# Tuning a nanobody against a mycobacterial DUF35 protein

The starting design is a nanobody (VHH) that sits with CDR1 and CDR2 against a largely hydrophobic strand surface of its target, a DUF35 domain-containing protein from Mycobacteriaceae. CDR3 and part of the framework add further contacts.

Target sequence: MTAPDRPTIDADGQAWWSATQDRRLLVNACRSCGRKSLYARPFCPHCWAEDVELAPATGRARLYTWSVIHHNAAPFDTRTPYVLAMVDLEEGPRLMTVVENCRVEDLRADMQLVIAFRDDEDGFVVPVFRPAAD

Starting nanobody: AVQLQASGGGFVQPGGSLRLSCAASGFTSPFEYMNWFRQAPGKEREFVSEISIHFGETYYADSVKGRFTISRDNSKNTVYLQMNSLRAEDTATYYCAKEVKRRAGLGGEIFWGQGTQVTVSS

A model of the two together, with the target as the first chain:
């Protein structure tokens, strides 16, 4: 028996995750300070205002740092090796994600990335990042 | 199941220091973040600080930047919040939380710990 490899979604996150399943990336935008955060939260993590709304993001990012994961405990051990990364979205938020379609030797700090939406085995849509076309 | 135990709160005078600890147990992954939040009486819960467990990247709310430092000891599965130059407005119940993704690139589940009280008063 294999548990699904997908997040548990609470009520606060449902709109964000529904957009992801439709291959759209949203960020939480604060109307008080203008700063963005990645996940839908009931308040701005920067200034604590409750005046936040989901807004579309471009899906463009820059690679901040990465680690090649060769071995993991279950359930993560079935997809090694992979590139775990921190990326800086154009809108500001830093996101932990996976970088695909790039040789490890070609990874470099600040390289340009774009979001992609991968269909997993159970039909769940997974947001990942890939090198931007040159 | 993820269990979180925050400790280290207490009474302190303005300008003083405290160190909070949050010990975690249960499921772990390389995609974890740990967070501190606080809630003063009559106010909404507010973000204080965050650390990515694998990479050690830290983030702070503007109101605490320069005064508070989040750190981790992965051998003890514990994060710390060193709070210096404490002010009366830092009085709150402090909560730790853990955000765990089951696979990179996926959103995560948030687990909340019990709070610990910090009181800053002369």
């Amino acid at each position: 028996m294999t548990a699904p490899d997908r997040p548990t979604i609470d009520a606060d996150g449902q709109a964000w995750w529904s957009a992801t399943q439709d291959r759209r990336l949203l960020v939480n935008a604060c109307r008080s300070c203008g700063r963005k955060s990645l996940y839908a939260r009931p308040f701005c993590p920067h200034c604590w205002a409750e005046d936040v709304e989901l807004a579309p993001a471009t899906g463009r990012a820059r690679l901040y740092t990465w680690s090649v994961i060769h071995h993991n405990a279950a359930p993560f051990d079935t997809r090694t090796p992979y590139v775990l990364a921190m990326v800086d979205l154009e809108e500001g938020p830093r996101l932990m994600t996976v970088v695909e379609n790039c040789r490890v030797e070609d990874l470099r700090a600040d390289m340009q990335l774009v979001i992609a939406f991968r269909d997993d085995e159970d039909g769940f849509v997974v947001p990942v990042f890939r090198p931007a076309a040159d | 199941a993820v269990q979180l135990q925050a400790s280290g709160g207490g009474f302190v005078q303005p300008g003083g220091s405290l160190r909070l600890s949050c010990a975690a147990s249960g499921f772990t992954s390389p995609f974890e973040y740990m967070n501190w939040f606080r809630q003063a009486p009559g106010k909404e819960r507010e973000f204080v600080s965050e650390i990515s467990i694998h990479f050690g990247e830290t983030y702070y709310a503007d109101s605490v930047k320069g005064r508070f430092t989040i750190s981790r000891d992965n051998s003890k599965n514990t994060v710390y919040l060193q709070m210096n130059s404490l002010r009366a407005e830092d009085t709150a119940t402090y909560y730790c939380a853990k955000e765990v993704k089951r696979r990179a690139g996926l959103g995560g589940e948030i687990f909340w710990g019990q709070g610990t009280q910090v009181t800053v008063s002369s």

Numbering is sequential along each chain, not an antibody scheme. Binder F55 lies across target T65 to S67, L84 to M86 and M96, while binder E57 forms a salt bridge with target R94. All structures and binding effects here are computed predictions, with no experiments behind them. Each design is made from, and compared with, the best so far, called the incumbent.

## The strand surface and its surroundings

The first design combines S52->V in CDR2 with A104->P in CDR3. S52 only grazes target M86 and M96, and A104 rests on target V98. Predicted affinity rises, and both mutations are carried forward. V52 packs against both methionines, while P104 keeps the V98 contact. The pose shifts, costing binder Y33 a hydrogen bond and binder D62 a salt bridge. Valine plausibly suits the greasy patch and proline may stiffen the loop, but their contributions cannot be separated.

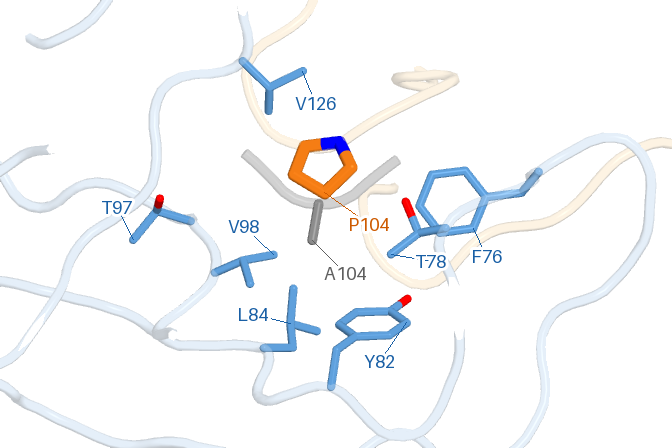
A104->P, with the old side chain gray, the new one orange and target residues including T97, V98 and V126 blue. Throughout, dashed lines are the polar contacts of just the one model drawn; some don't hold up in repeat predictions, and the text doesn't count them.

F31->W enlarges a CDR1 aromatic that touches target F76, L84 and M96. The mutation is predicted to be neutral, so F31 stays. Tryptophan keeps those partners and adds target Y82, which suggests that phenylalanine already supplies most of what this spot rewards.

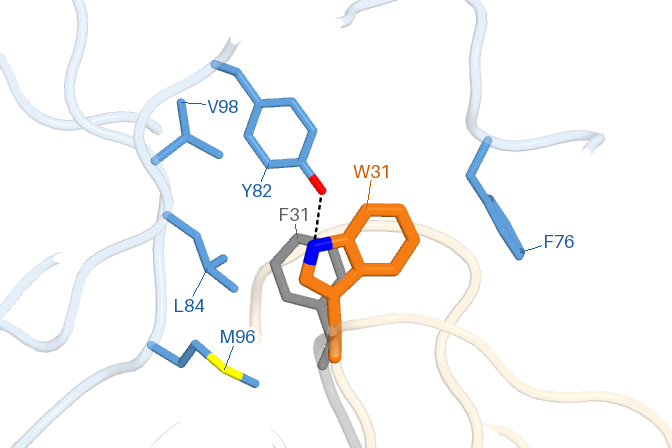
F31->W among target F76, Y82, L84 and M96.

In CDR3, G105->I puts a side chain where glycine only brushes target W16, W17 and P127. This design is superior by the score and becomes the incumbent. I105 nestles against target W16, L95, T97, P127 and F129, and binder L106 gains contact with P127. The likely reason is that isoleucine fills a hydrophobic hollow that glycine leaves empty.

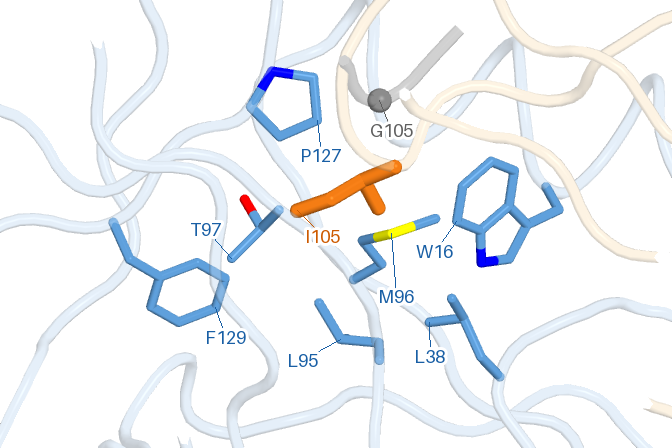
G105->I with target W16, L95, T97, P127 and F129.

Next, F55->W is paired with G107->M. F55 spans the target strands at T65 to S67, L84 to M86 and M96, whereas G107 hardly meets target W16 and W17. Predicted affinity falls, and neither mutation is kept. W55 gains a hydrogen bond to target S67, but both it and binder V52 lose target M96. M107 reaches target G13 and W16. The larger ring may disturb a snug fit, though the methionine could equally be responsible.

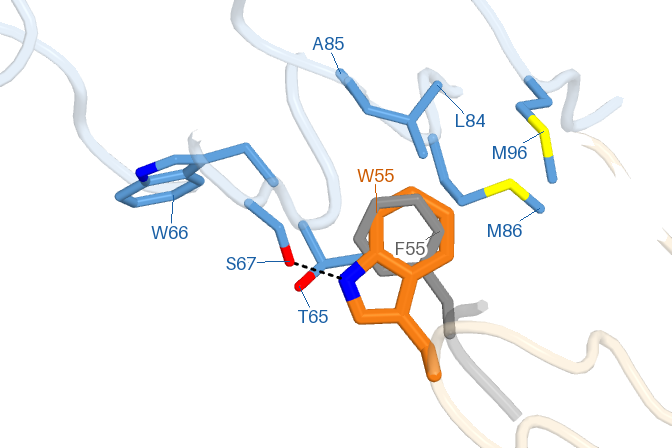
F55->W against target T65 to S67, L84 to M86 and M96.

## The target's N-terminus and the F76 loop

I110->Y changes a CDR3 residue with only a glancing contact to target R6. It is predicted to be deleterious, and I110 is retained. The tyrosine just skims target R41. Elsewhere, binder Y95 loses target P4 and binder R102 gains target F76. These small changes do not clearly explain the result.

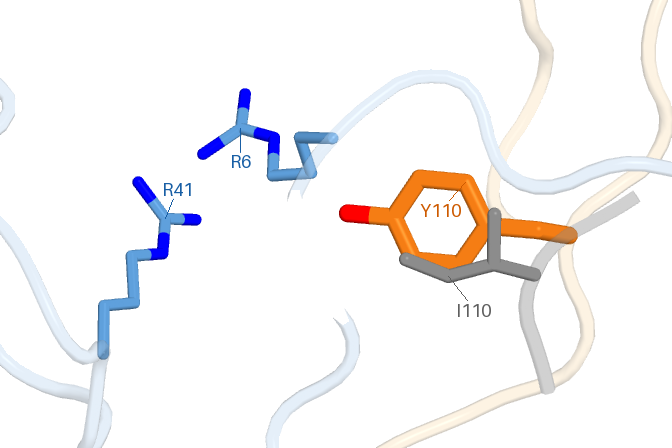
I110->Y near target R6 and R41.

In CDR1, T28->S comes with S29->L. T28 lightly touches target F76, and S29 sits against it. The design is far inferior by the score and is dropped. The prediction cannot place this variant reliably on the target, so there are no new contacts to interpret. Leucine may be too bulky beside F76, but that is a guess, and T28->S is not tested alone.

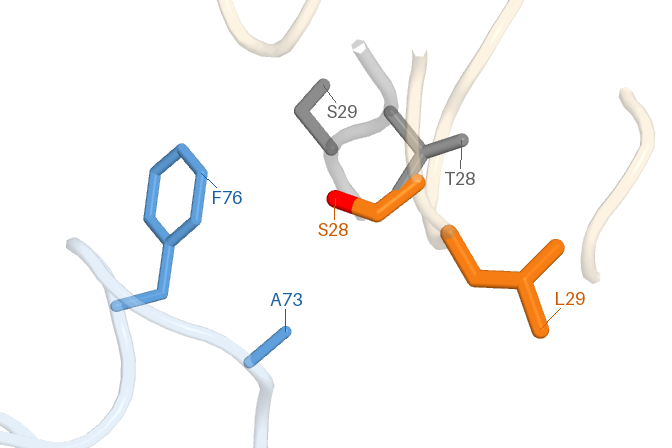
S29->L and T28->S, laid onto the earlier design's pose, near target A73 and F76.

P30->L and P104->M replace two prolines together. P30 contacts target F76 and Y82, and P104 contacts target T97, V98 and V126. The pair lowers predicted affinity, so both prolines stay. L30 meets target I69 and N72 instead, while M104 keeps V98 and reaches target F76 and R79. Binder I105 also loses target W16. Either proline may be holding its loop in a useful shape.

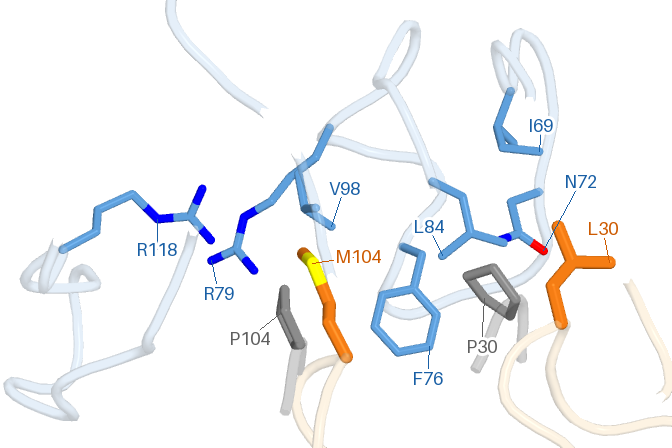
P104->M and P30->L with target I69, N72, F76, R79 and V98.

## CDR3 around target W16, Y39 and D5

G107->P replaces the glycine that faintly contacts target W16 and W17. The mutation is predicted to be beneficial and joins the incumbent. Proline packs against both tryptophans and target I9, although binder K101 gives up its packing against target Y39. The ring probably buries nonpolar surface while restricting a flexible backbone, which would make the loop cheaper to order on binding.

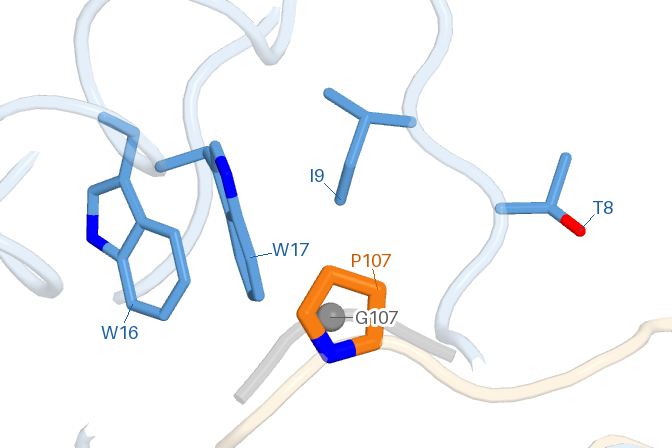
G107->P beside target I9, W16 and W17.

K101->Y swaps out a lysine that hydrogen-bonds to target Y39. The result is inferior by the score, and K101 remains. Tyrosine finds no lasting partner, and the backbone of binder I105 loses its own hydrogen bond to Y39. This suggests that the lysine helps seat the neighbouring stretch of CDR3 as well as making a bond itself.

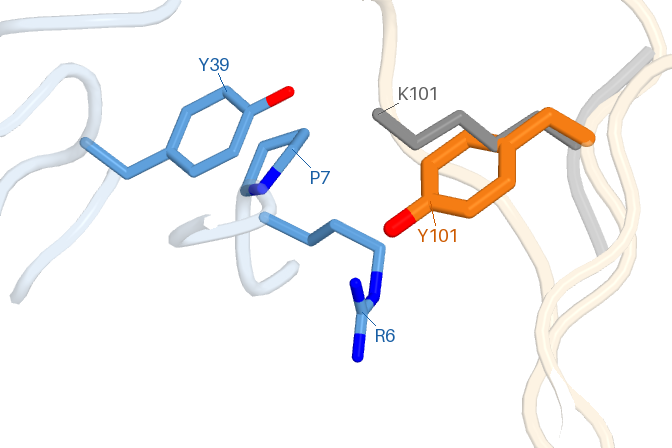
K101->Y near target R6, P7 and Y39.

R102->W alters an arginine that forms a salt bridge with target D5, hydrogen-bonds to the backbone of target A3 and leans on target F76. Predicted affinity is essentially unchanged, and the incumbent stands. Tryptophan lies against target P4, P75 and F76. Either the new packing offsets the lost polar bonds, or those bonds are worth little.

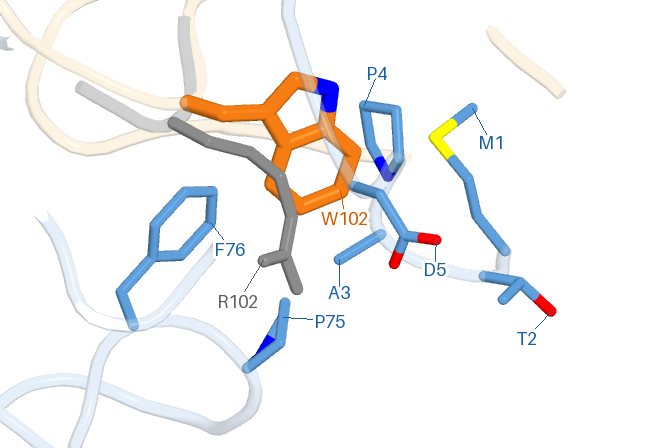
R102->W with target A3, P4, D5, P75 and F76.

Another design combines R102->N with P107->E. R102 engages target A3, D5 and F76, and P107 sits against target I9, W16 and W17. Together the mutations are predicted to be deleterious, and both are discarded. N102 only grazes F76, E107 makes just faint contacts, and the backbone bond from binder I105 to target Y39 disappears. A carboxylate in nonpolar surroundings is a plausible cause, since it is costly to strip of water, but this design does not isolate it.

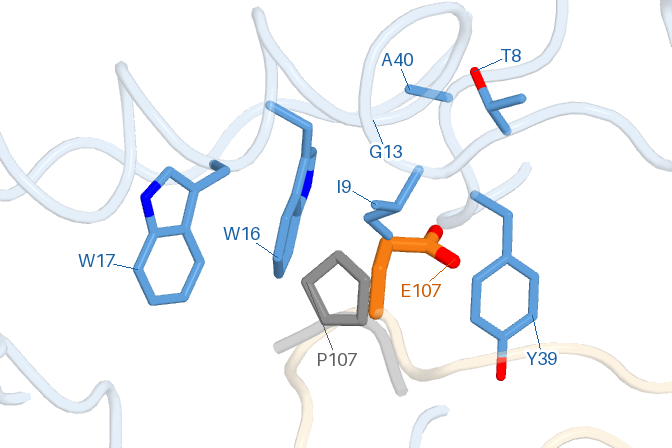
P107->E among target I9, G13, W16, W17 and Y39.

## Binder positions 59 and 102

Y59->N shrinks a CDR2 residue that is only marginally in touch with target M86 and R94. The design is level with the incumbent by the score, so it is not adopted. Asparagine makes no persistent contact with the target, implying that the tyrosine ring contributes little in this pose.

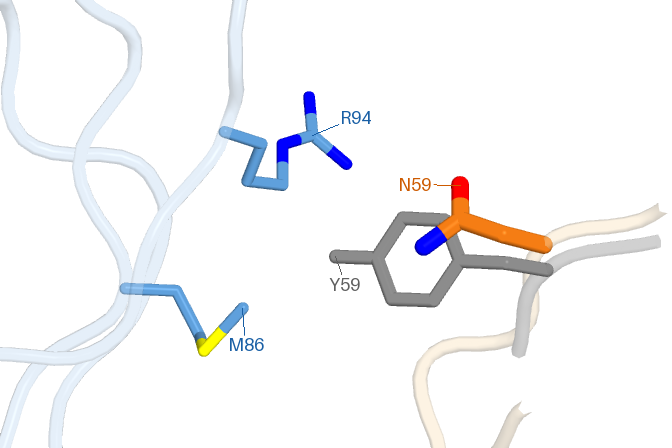
Y59->N near target M86 and R94.

R102->E reverses the charge of the arginine that pairs with target D5 and also meets A3 and F76. It is predicted to be neutral, leaving the incumbent in place. Glutamate retains only a slight touch on F76. The salt bridge therefore seems dispensable, perhaps because water competes well for charges near the end of the target chain. This also makes P107->E the likelier source of the loss in the earlier pair.

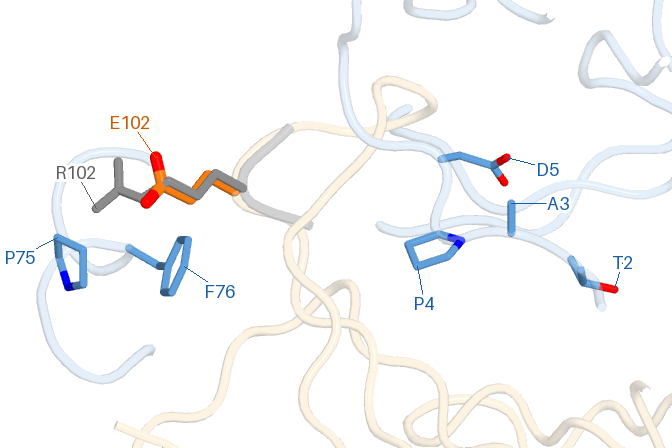
R102->E beside target A3, D5 and F76.

Y59->L and R102->M are then made together, replacing the tyrosine at the edge of target M86 and R94 and the arginine on target A3, D5 and F76. Predicted affinity rises, and this design takes over as the incumbent. M102 packs against D5 and F76, while L59 merely brushes target H46. Binder F31 gains target Y82 and binder F47 gains target P45, though some other contacts are lost. The gain may come from methionine's flexible nonpolar chain or from a small resettling of the interface, and neither mutation can be credited alone.

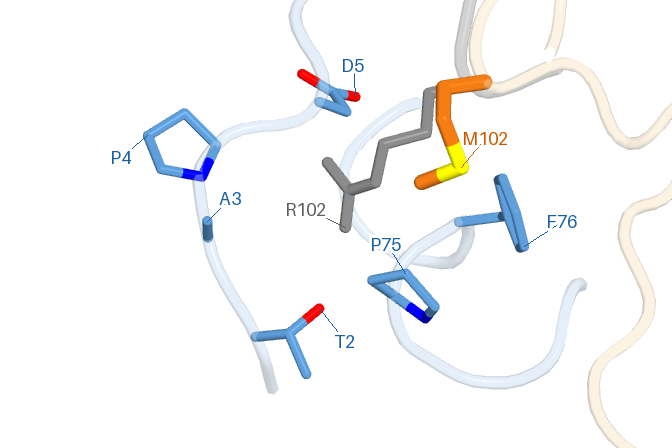
R102->M with target P4, D5, P75 and F76.

## CDR3 at the acidic patch and hydrophobic hollow

K101->R is combined with R103->G. K101 hydrogen-bonds to target Y39, while R103 forms salt bridges with target D5, D120 and D122 and rests on V126, despite lying near target R79. The design is inferior by the score and is set aside. G103 has no stable contact, R101 ends up near the like charge of target R41, and binder I105 loses its backbone bond to Y39. Both lost attraction and new repulsion could contribute.

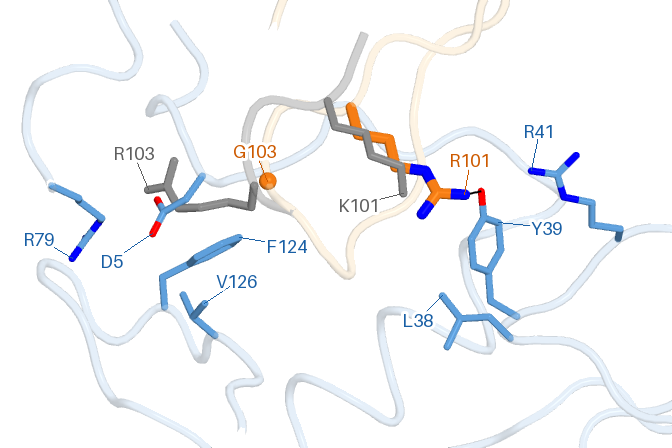
R103->G and K101->R with target D5, Y39, R41, R79 and V126.

R103->G also appears with I105->F. R103 engages the same aspartates, and I105 packs against target L95 and P127 while its backbone bonds to target Y39. Predicted affinity falls sharply, and neither mutation is kept. F105 touches more of the hollow, including target W16, L38, T97 and F129, but the Y39 bond is gone. G103 again has no steady partner, and binder L106 loses target P7 and W16. The shared R103->G makes the lost salt bridges a suspect in both designs, and the bulky ring may further displace the loop.

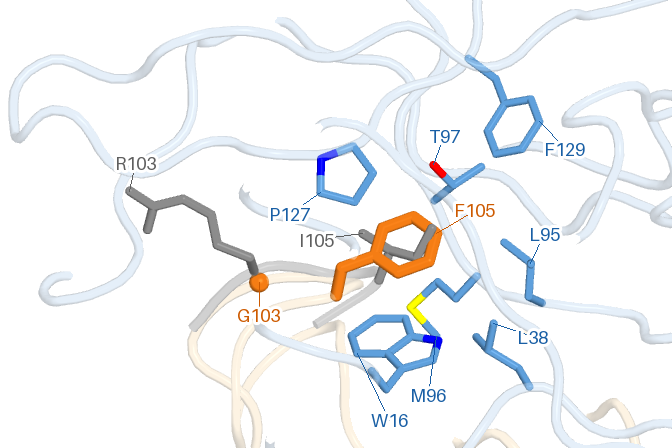
I105->F and R103->G with target W16, L38, L95, P127 and F129.

I105->V trims a carbon from the isoleucine that sits on target L95 and P127. Predicted affinity holds about steady, and I105 stays. Valine contacts target W16, L95, T97 and P127 and preserves the backbone bond to Y39, although binder R103 loses its bridge to target D5. A smaller branched side chain apparently fills the hollow well enough.

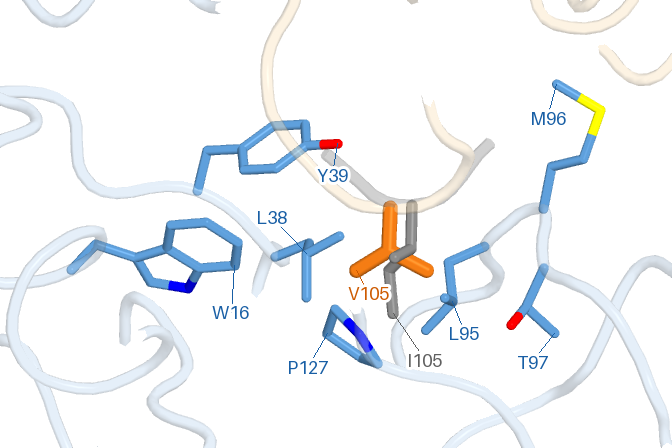
I105->V among target W16, Y39, L95, T97 and P127.

## The interface as a whole

The best design overall carries S52->V, Y59->L, R102->M, A104->P, G105->I and G107->P. It is far superior to the start by the score, and its interface is predicted with confidence.

Final nanobody: AVQLQASGGGFVQPGGSLRLSCAASGFTSPFEYMNWFRQAPGKEREFVSEIVIHFGETLYADSVKGRFTISRDNSKNTVYLQMNSLRAEDTATYYCAKEVKMRPILPGEIFWGQGTQVTVSS

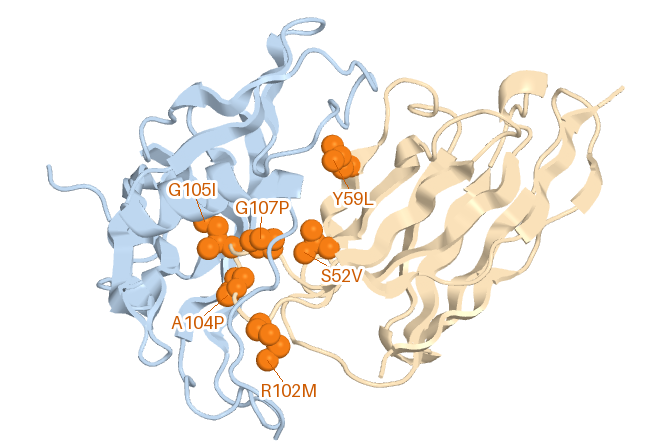
The final complex, with the target pale blue, the binder pale orange and side chains that differ from the start as orange spheres.

The predictions favor close nonpolar packing on target L84, M86 and M96, supplied by binder F31, V52, F55 and P104. Binder H54 and E57 add polar bonds beside this patch, though neither is varied. In CDR3, the clearest preferences are a branched aliphatic residue at 105, facing target L95 and P127, and proline at 107, facing target I9 and W16.

They also favor keeping binder K101 for target Y39 and, less certainly, R103 for the target's aspartates. Binder positions 59 and 102 tolerate quite different side chains, with leucine and methionine together ranking best.

The changes to avoid are tyrosine at binder 101 or 110 and, on the weaker evidence of paired mutations, extra bulk at 29, 55 or 105, glutamate at 107, and loss of the prolines at 30 and 104. A larger side chain can touch more of this target without improving predicted affinity, so the predictions favor residues that fit the available space and leave the hydrogen bonds to target Y39 intact.